Interviewer: The target is a Bacillota protein containing a pyridoxamine 5'-phosphate oxidase N-terminal domain.

Its sequence is: MSTTVLGKPLTQTQLKEAILTFAQGRDTGYLGTVGPDGVRVSPVRCFMDNDLNVYIHSKGGTKFTNLAKNPQACLLVATPFQDDFHQVQGVQLFGKAQVAEPGSQLYAIAEELCPWQHPRDVRLIYLHTDRAVYVDRITGDVKDEWIR

The starting minibinder, of 93 residues, is: GLKEMEKRTDELKKLVNEYAKNPNSDKLRKMAKESGHKLGFRLVELRQFGKYKADKNKSKKVKKRIEKDIKKLKKLLKEAKAESKRIMEIEAQ

Folding the sequences together gives this model.
Amino acid sequence: MSTTVLGKPLTQTQLKEAILTFAQGRDTGYLGTVGPDGVRVSPVRCFMDNDLNVYIHSKGGTKFTNLAKNPQACLLVATPFQDDFHQVQGVQLFGKAQVAEPGSQLYAIAEELCPWQHPRDVRLIYLHTDRAVYVDRITGDVKDEWIR
Amino acid sequence: GLKEMEKRTDELKKLVNEYAKNPNSDKLRKMAKESGHKLGFRLVELRQFGKYKADKNKSKKVKKRIEKDIKKLKKLLKEAKAESKRIMEIEAQ
């Protein structure tokens, strides 16, 4: 269910631009993955392209085991709550994640976008975002869903 | 803008040089790492914003200017990542 400032829903283009404005300048998220032992949420350092796809460098951990069995993933990027319980801004980015190794084409594409130096042997998680739920209760009164 | 990014890149280089002189300083290590990380992230953000604006702009003159800025931002990113590599090398000593 959509809400807007001034009572009109955002277009998909406006919503994409709002998500980019919020999330593209943020380097930290929380990645949800699903596996045989249930749900895992991991803090990740991440960066985003202009099409809402997400790139994560990581050495290992349960998120890789989970993604090998189930490519479904969700990345949360959000502010802390402000002084009251409702003042939050955030986006949930849903999609299928793909793991790429050093030397692969996808890994090389990510290197063109990468804002930092990382060890040569880290792996890449690429999240192809197919939908996003965006909430802005700080600069406006928005809750809306972007669909690819 | 680009002028500010050039200034911040120079400041990063000076900070990493200070860290190189004091490699046991946890304060300088943390400052250099944070500065390098923030600068790299901002450079990529500005480059991506430039690409987005160029794709939407009909003016050939404006697009050419944006593309020139993108090239300069790419060079600054290479420099910032080189400093981040220097930080990792100092840290490993």

What does the site look like?

Designer: It combines helical target residues, including E17, Q24 and L113, with loops carrying D27, N50 and the stretch from C114 to P119. The binder faces it with its second and third helices. All structures and binding effects here are computed, not measured.

Interviewer: Take the best design so far as the baseline. What does E45→D do in the binder's second helix?

Designer: It is predicted to weaken binding greatly. Glutamate rests against target G25, while the mutant has no reliable placement. Aspartate keeps the charge but is shorter, so reach may matter.

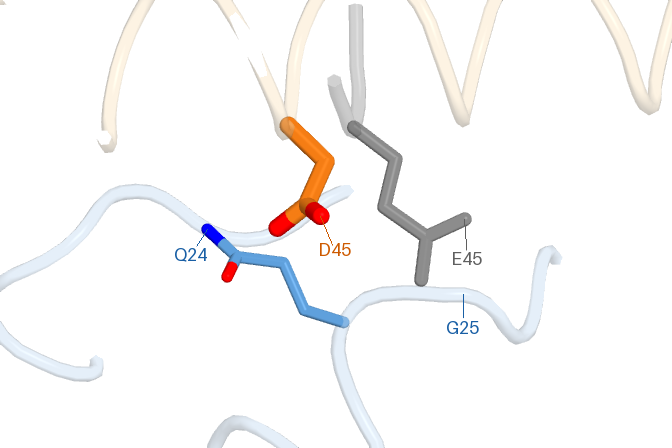
E45→D near target Q24 and G25, with the old side chain gray, the new one orange and target residues blue. These views use one predicted model apiece and draw its polar contacts as dashes; the text goes by what most predictions agree on, which may be fewer bonds.

Interviewer: And M88→W, in the third helix?

Designer: Predicted affinity is lower. Methionine lies against target Q117 and P119. The mutant's pose is uncertain, but a rigid indole may fit this loop less well than a flexible chain.

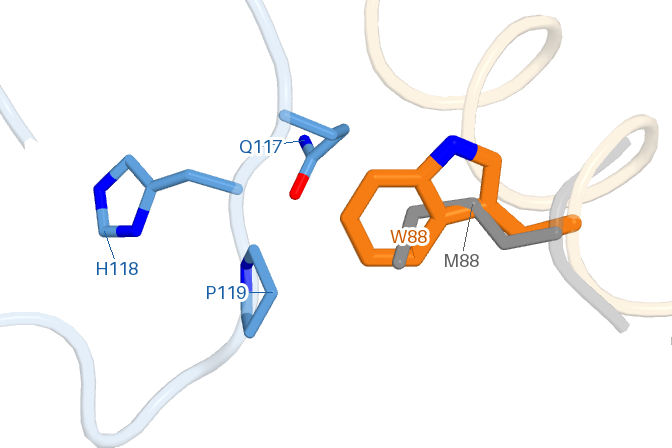
M88→W beside target Q117, H118 and P119.

Interviewer: What about H37→E, in the second helix?

Designer: The calculation disfavors it. Histidine hydrogen-bonds to target D27 and touches target R45 and W116. No dependable pose emerges for glutamate, whose charge plausibly repels that aspartate.

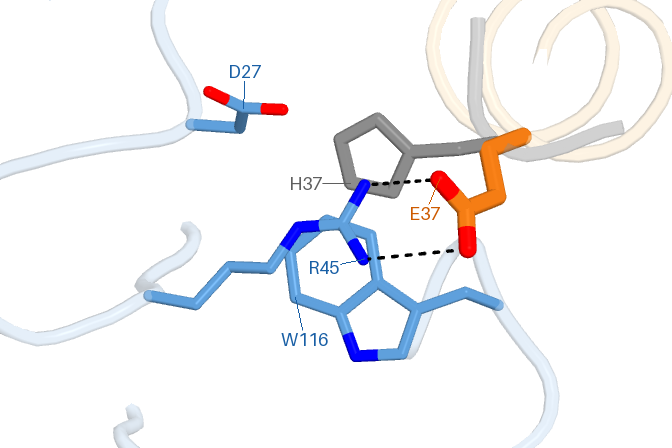
H37→E with target D27, R45 and W116.

Interviewer: One turn along, how does F41→R fare?

Designer: This mutant is expected to be a much weaker binder. Phenylalanine contacts target Q24 through D27, plus F47, P115 and W116. Arginine's placement is unresolved, though partly burying a charge there could be costly.

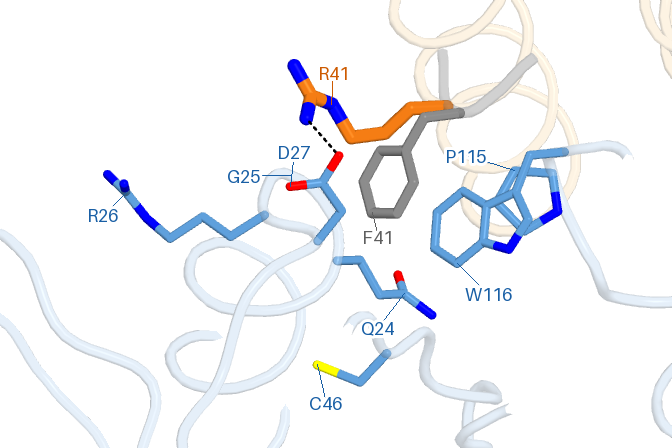
F41→R among target Q24 through D27, P115 and W116.

Interviewer: And F41→L?

Designer: Predicted binding is stronger, and this becomes the baseline. Leucine covers less of the target than the ring does, touching its D27, P115 and W116. A compact hydrophobic side chain may settle more easily between these loops.

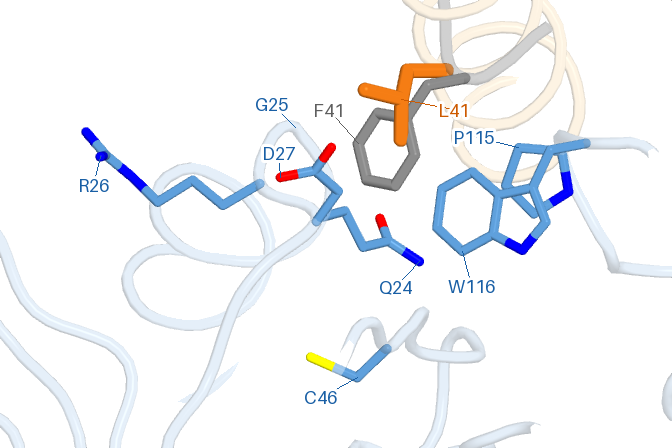
F41→L among target Q24 through D27, P115 and W116.

Interviewer: Farther along that helix, what does Y52→F do?

Designer: It is predicted to weaken binding. The ring still touches target E17, but the hydrogen bond to it disappears with the hydroxyl. Elsewhere, binder Q48 gains a hydrogen bond to target N50, and binder K74 loses a salt bridge to target E112. The polar losses may outweigh the gain.

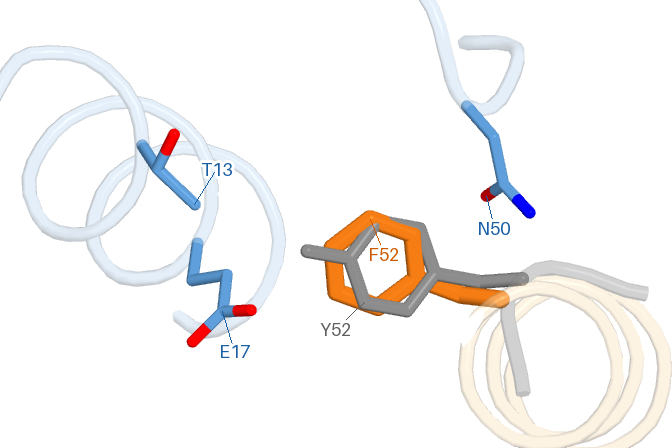
Y52→F near target T13, E17 and N50.

Interviewer: What about Y52→R?

Designer: Predicted affinity is much higher, so R52 joins L41 in the baseline. Where tyrosine hydrogen-bonds to target E17, arginine forms a salt bridge. It also lies against target L20 and hydrogen-bonds to target Q24 and N50. Its broad, positive tip seems well matched to this cluster of acid and amides.

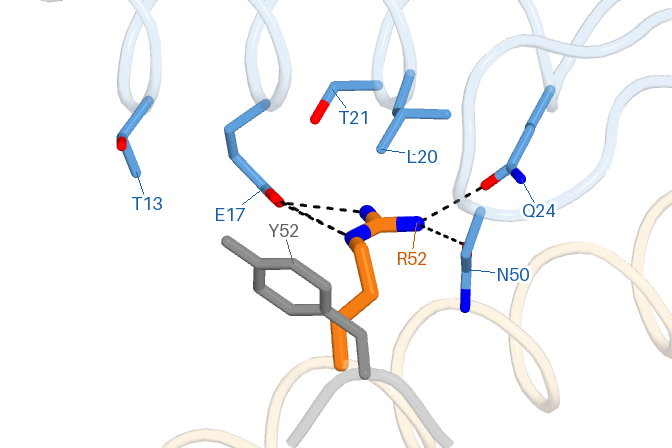
Y52→R with target E17, L20, Q24 and N50.

Interviewer: How does K81→L fare in the third helix?

Designer: The calculation strongly disfavors it. Lysine hydrogen-bonds to the target backbone at E111 and C114 and leans on target W116. The mutant cannot be placed with confidence, perhaps because leucine's side chain cannot donate those bonds.

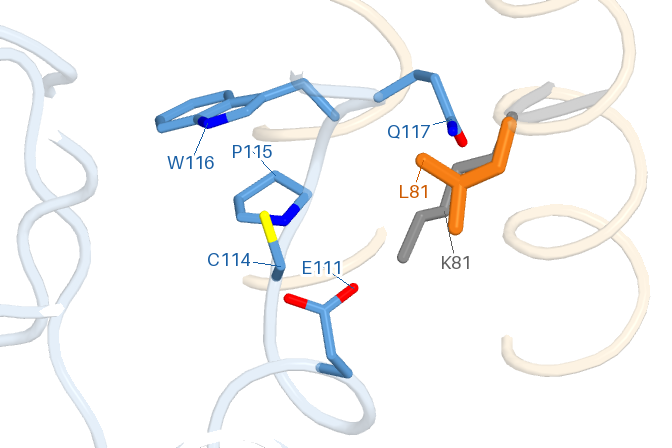
K81→L overlaid on the earlier design's pose, near target E111, C114 and W116.

Interviewer: And R52→K?

Designer: Predicted binding is far weaker. Lysine keeps the salt bridge to target E17 and still touches N50, but loses the hydrogen bonds to target Q24 and N50 and the contact with L20. Binder E45 also loses contact with target Q24. Charge alone appears insufficient.

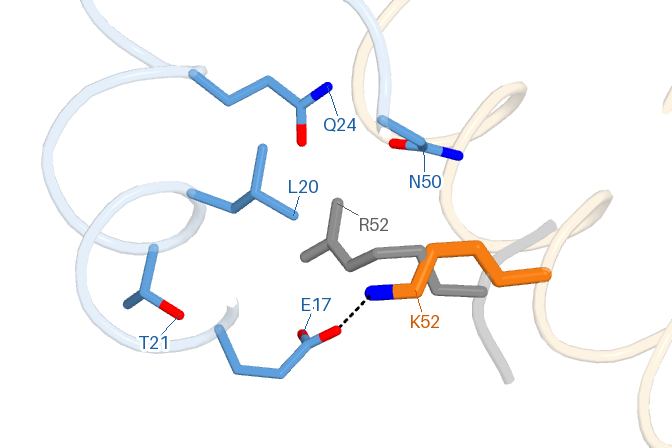
R52→K with target E17, L20, Q24 and N50.

Interviewer: What happens with K56→Y, in the second helix?

Designer: A much weaker binder is expected. Lysine makes its own salt bridge to target E17, which neutral tyrosine cannot replace. That is a likely cause, although the mutant's pose is uncertain.

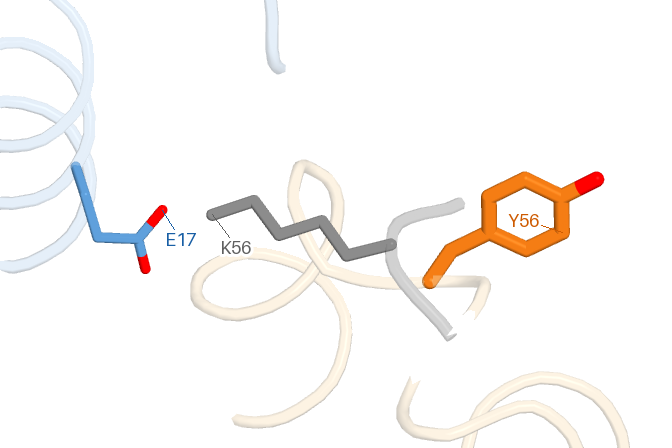
K56→Y overlaid on the earlier design's pose, beside target E17.

Interviewer: What does L41→W do?

Designer: It is predicted to weaken binding sharply. In the current baseline, leucine touches target G25 and R26. Tryptophan spreads over target Q24, R26, D27, P115 and W116, while binder Q48 loses contact with target L113. The extra bulk may disturb neighboring packing.

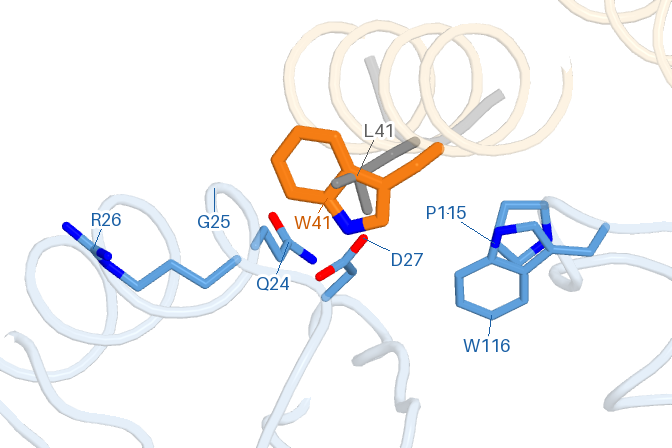
L41→W among target Q24 through D27, P115 and W116.

Interviewer: And V44→R, on the same helix?

Designer: Predicted affinity is far lower. Valine sits against target P115. Arginine keeps that contact, reaches target F47 and L113, and hydrogen-bonds to the target backbone at M48 and L113. These gains don't explain the result. Burying a charge may be costly, and binder Q48 again loses target L113.

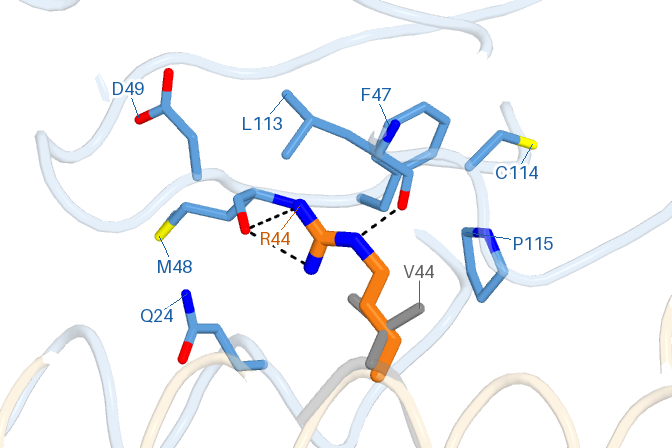
V44→R near target F47, M48, L113 and P115.

Interviewer: How about E45→Q?

Designer: Predicted binding is essentially unchanged, so the baseline keeps glutamate. Both side chains rest on target Q24 and G25. Together with the aspartate mutant, this suggests that length matters more than charge here.

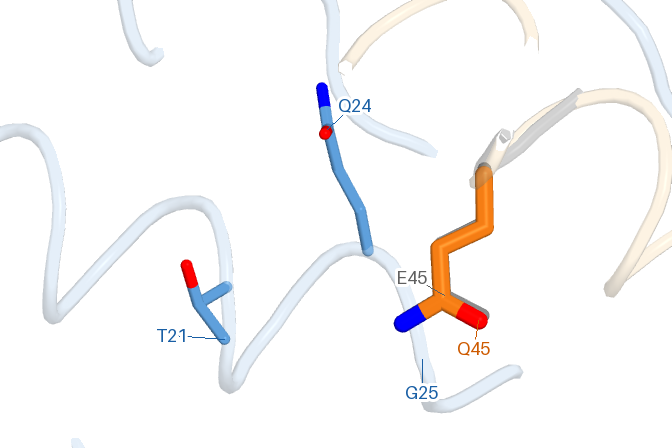
E45→Q beside target T21, Q24 and G25.

Interviewer: What about K81→M?

Designer: It is heavily disfavored by the calculation, with no trustworthy pose. Methionine approaches lysine's shape but lacks the amine that bonds to the backbone of target E111 and C114. As with leucine, a nonpolar chain seems inadequate.

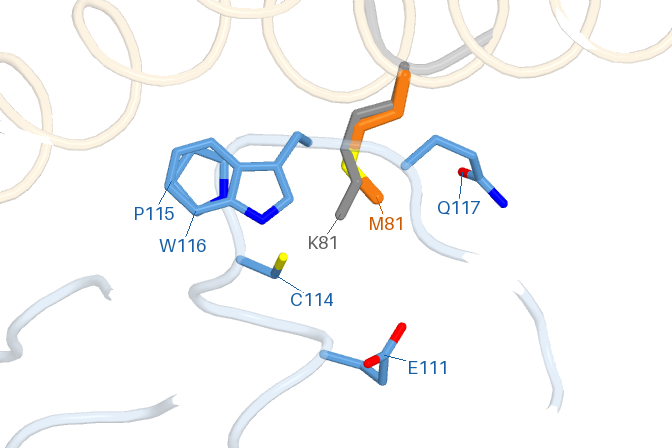
K81→M overlaid on the earlier design's pose, near target E111, C114 and W116.

Interviewer: And S84→Q, in the third helix?

Designer: This substitution is predicted to strengthen binding and enters the baseline. Serine only grazes target Q117. Glutamine hydrogen-bonds to the target backbone at P115 and Q117 and lies against target W116 and Q117, while binder K81 gains contact with target P115. The longer chain apparently spans a gap that serine cannot.

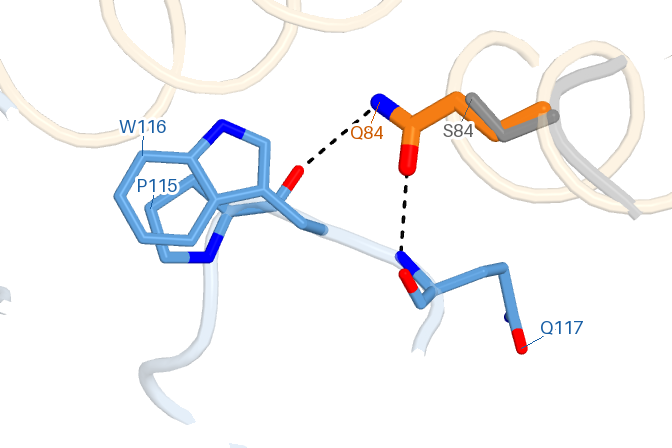
S84→Q with target P115, W116 and Q117.

Interviewer: Which design comes out best overall?

Designer: The one carrying F41→L, Y52→R and S84→Q. Its predicted binding is much stronger than the starting design's, and its interface is modelled with confidence.

Its sequence is: GLKEMEKRTDELKKLVNEYAKNPNSDKLRKMAKESGHKLGLRLVELRQFGKRKADKNKSKKVKKRIEKDIKKLKKLLKEAKAEQKRIMEIEAQ

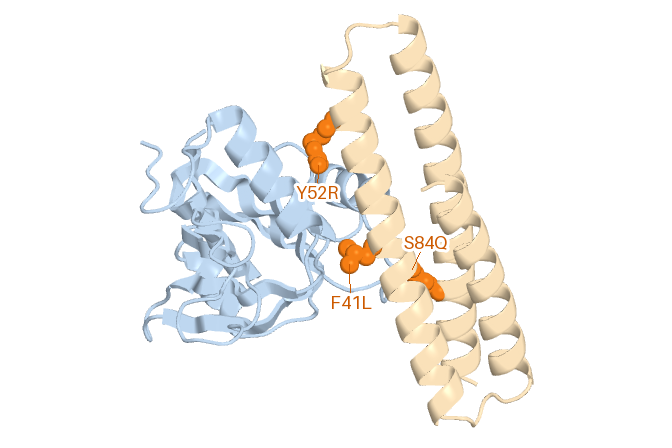
The final complex, with the target pale blue, the binder pale orange and side chains that differ from the start as orange spheres.

Interviewer: So what does this target want from a binder?

Designer: On the binder's second helix, the predictions favor histidine at 37 beside target D27, and compact hydrophobic residues in the middle, leucine at 41 and valine at 44. Position 45 takes glutamate or glutamine. Arginine at 52 and lysine at 56 pair with target E17, the arginine also bonding to nearby amides.

On the third helix, they favor long hydrogen-bond donors that reach the target's loop backbone, lysine at 81 and glutamine at 84, with methionine at 88 against target Q117.

They disfavor glutamate at 37, arginine at 41 or 44, tryptophan at 41 or 88, and the shorter aspartate at 45. They also argue against lysine or an aromatic ring at 52, tyrosine at 56, and nonpolar replacements at 81.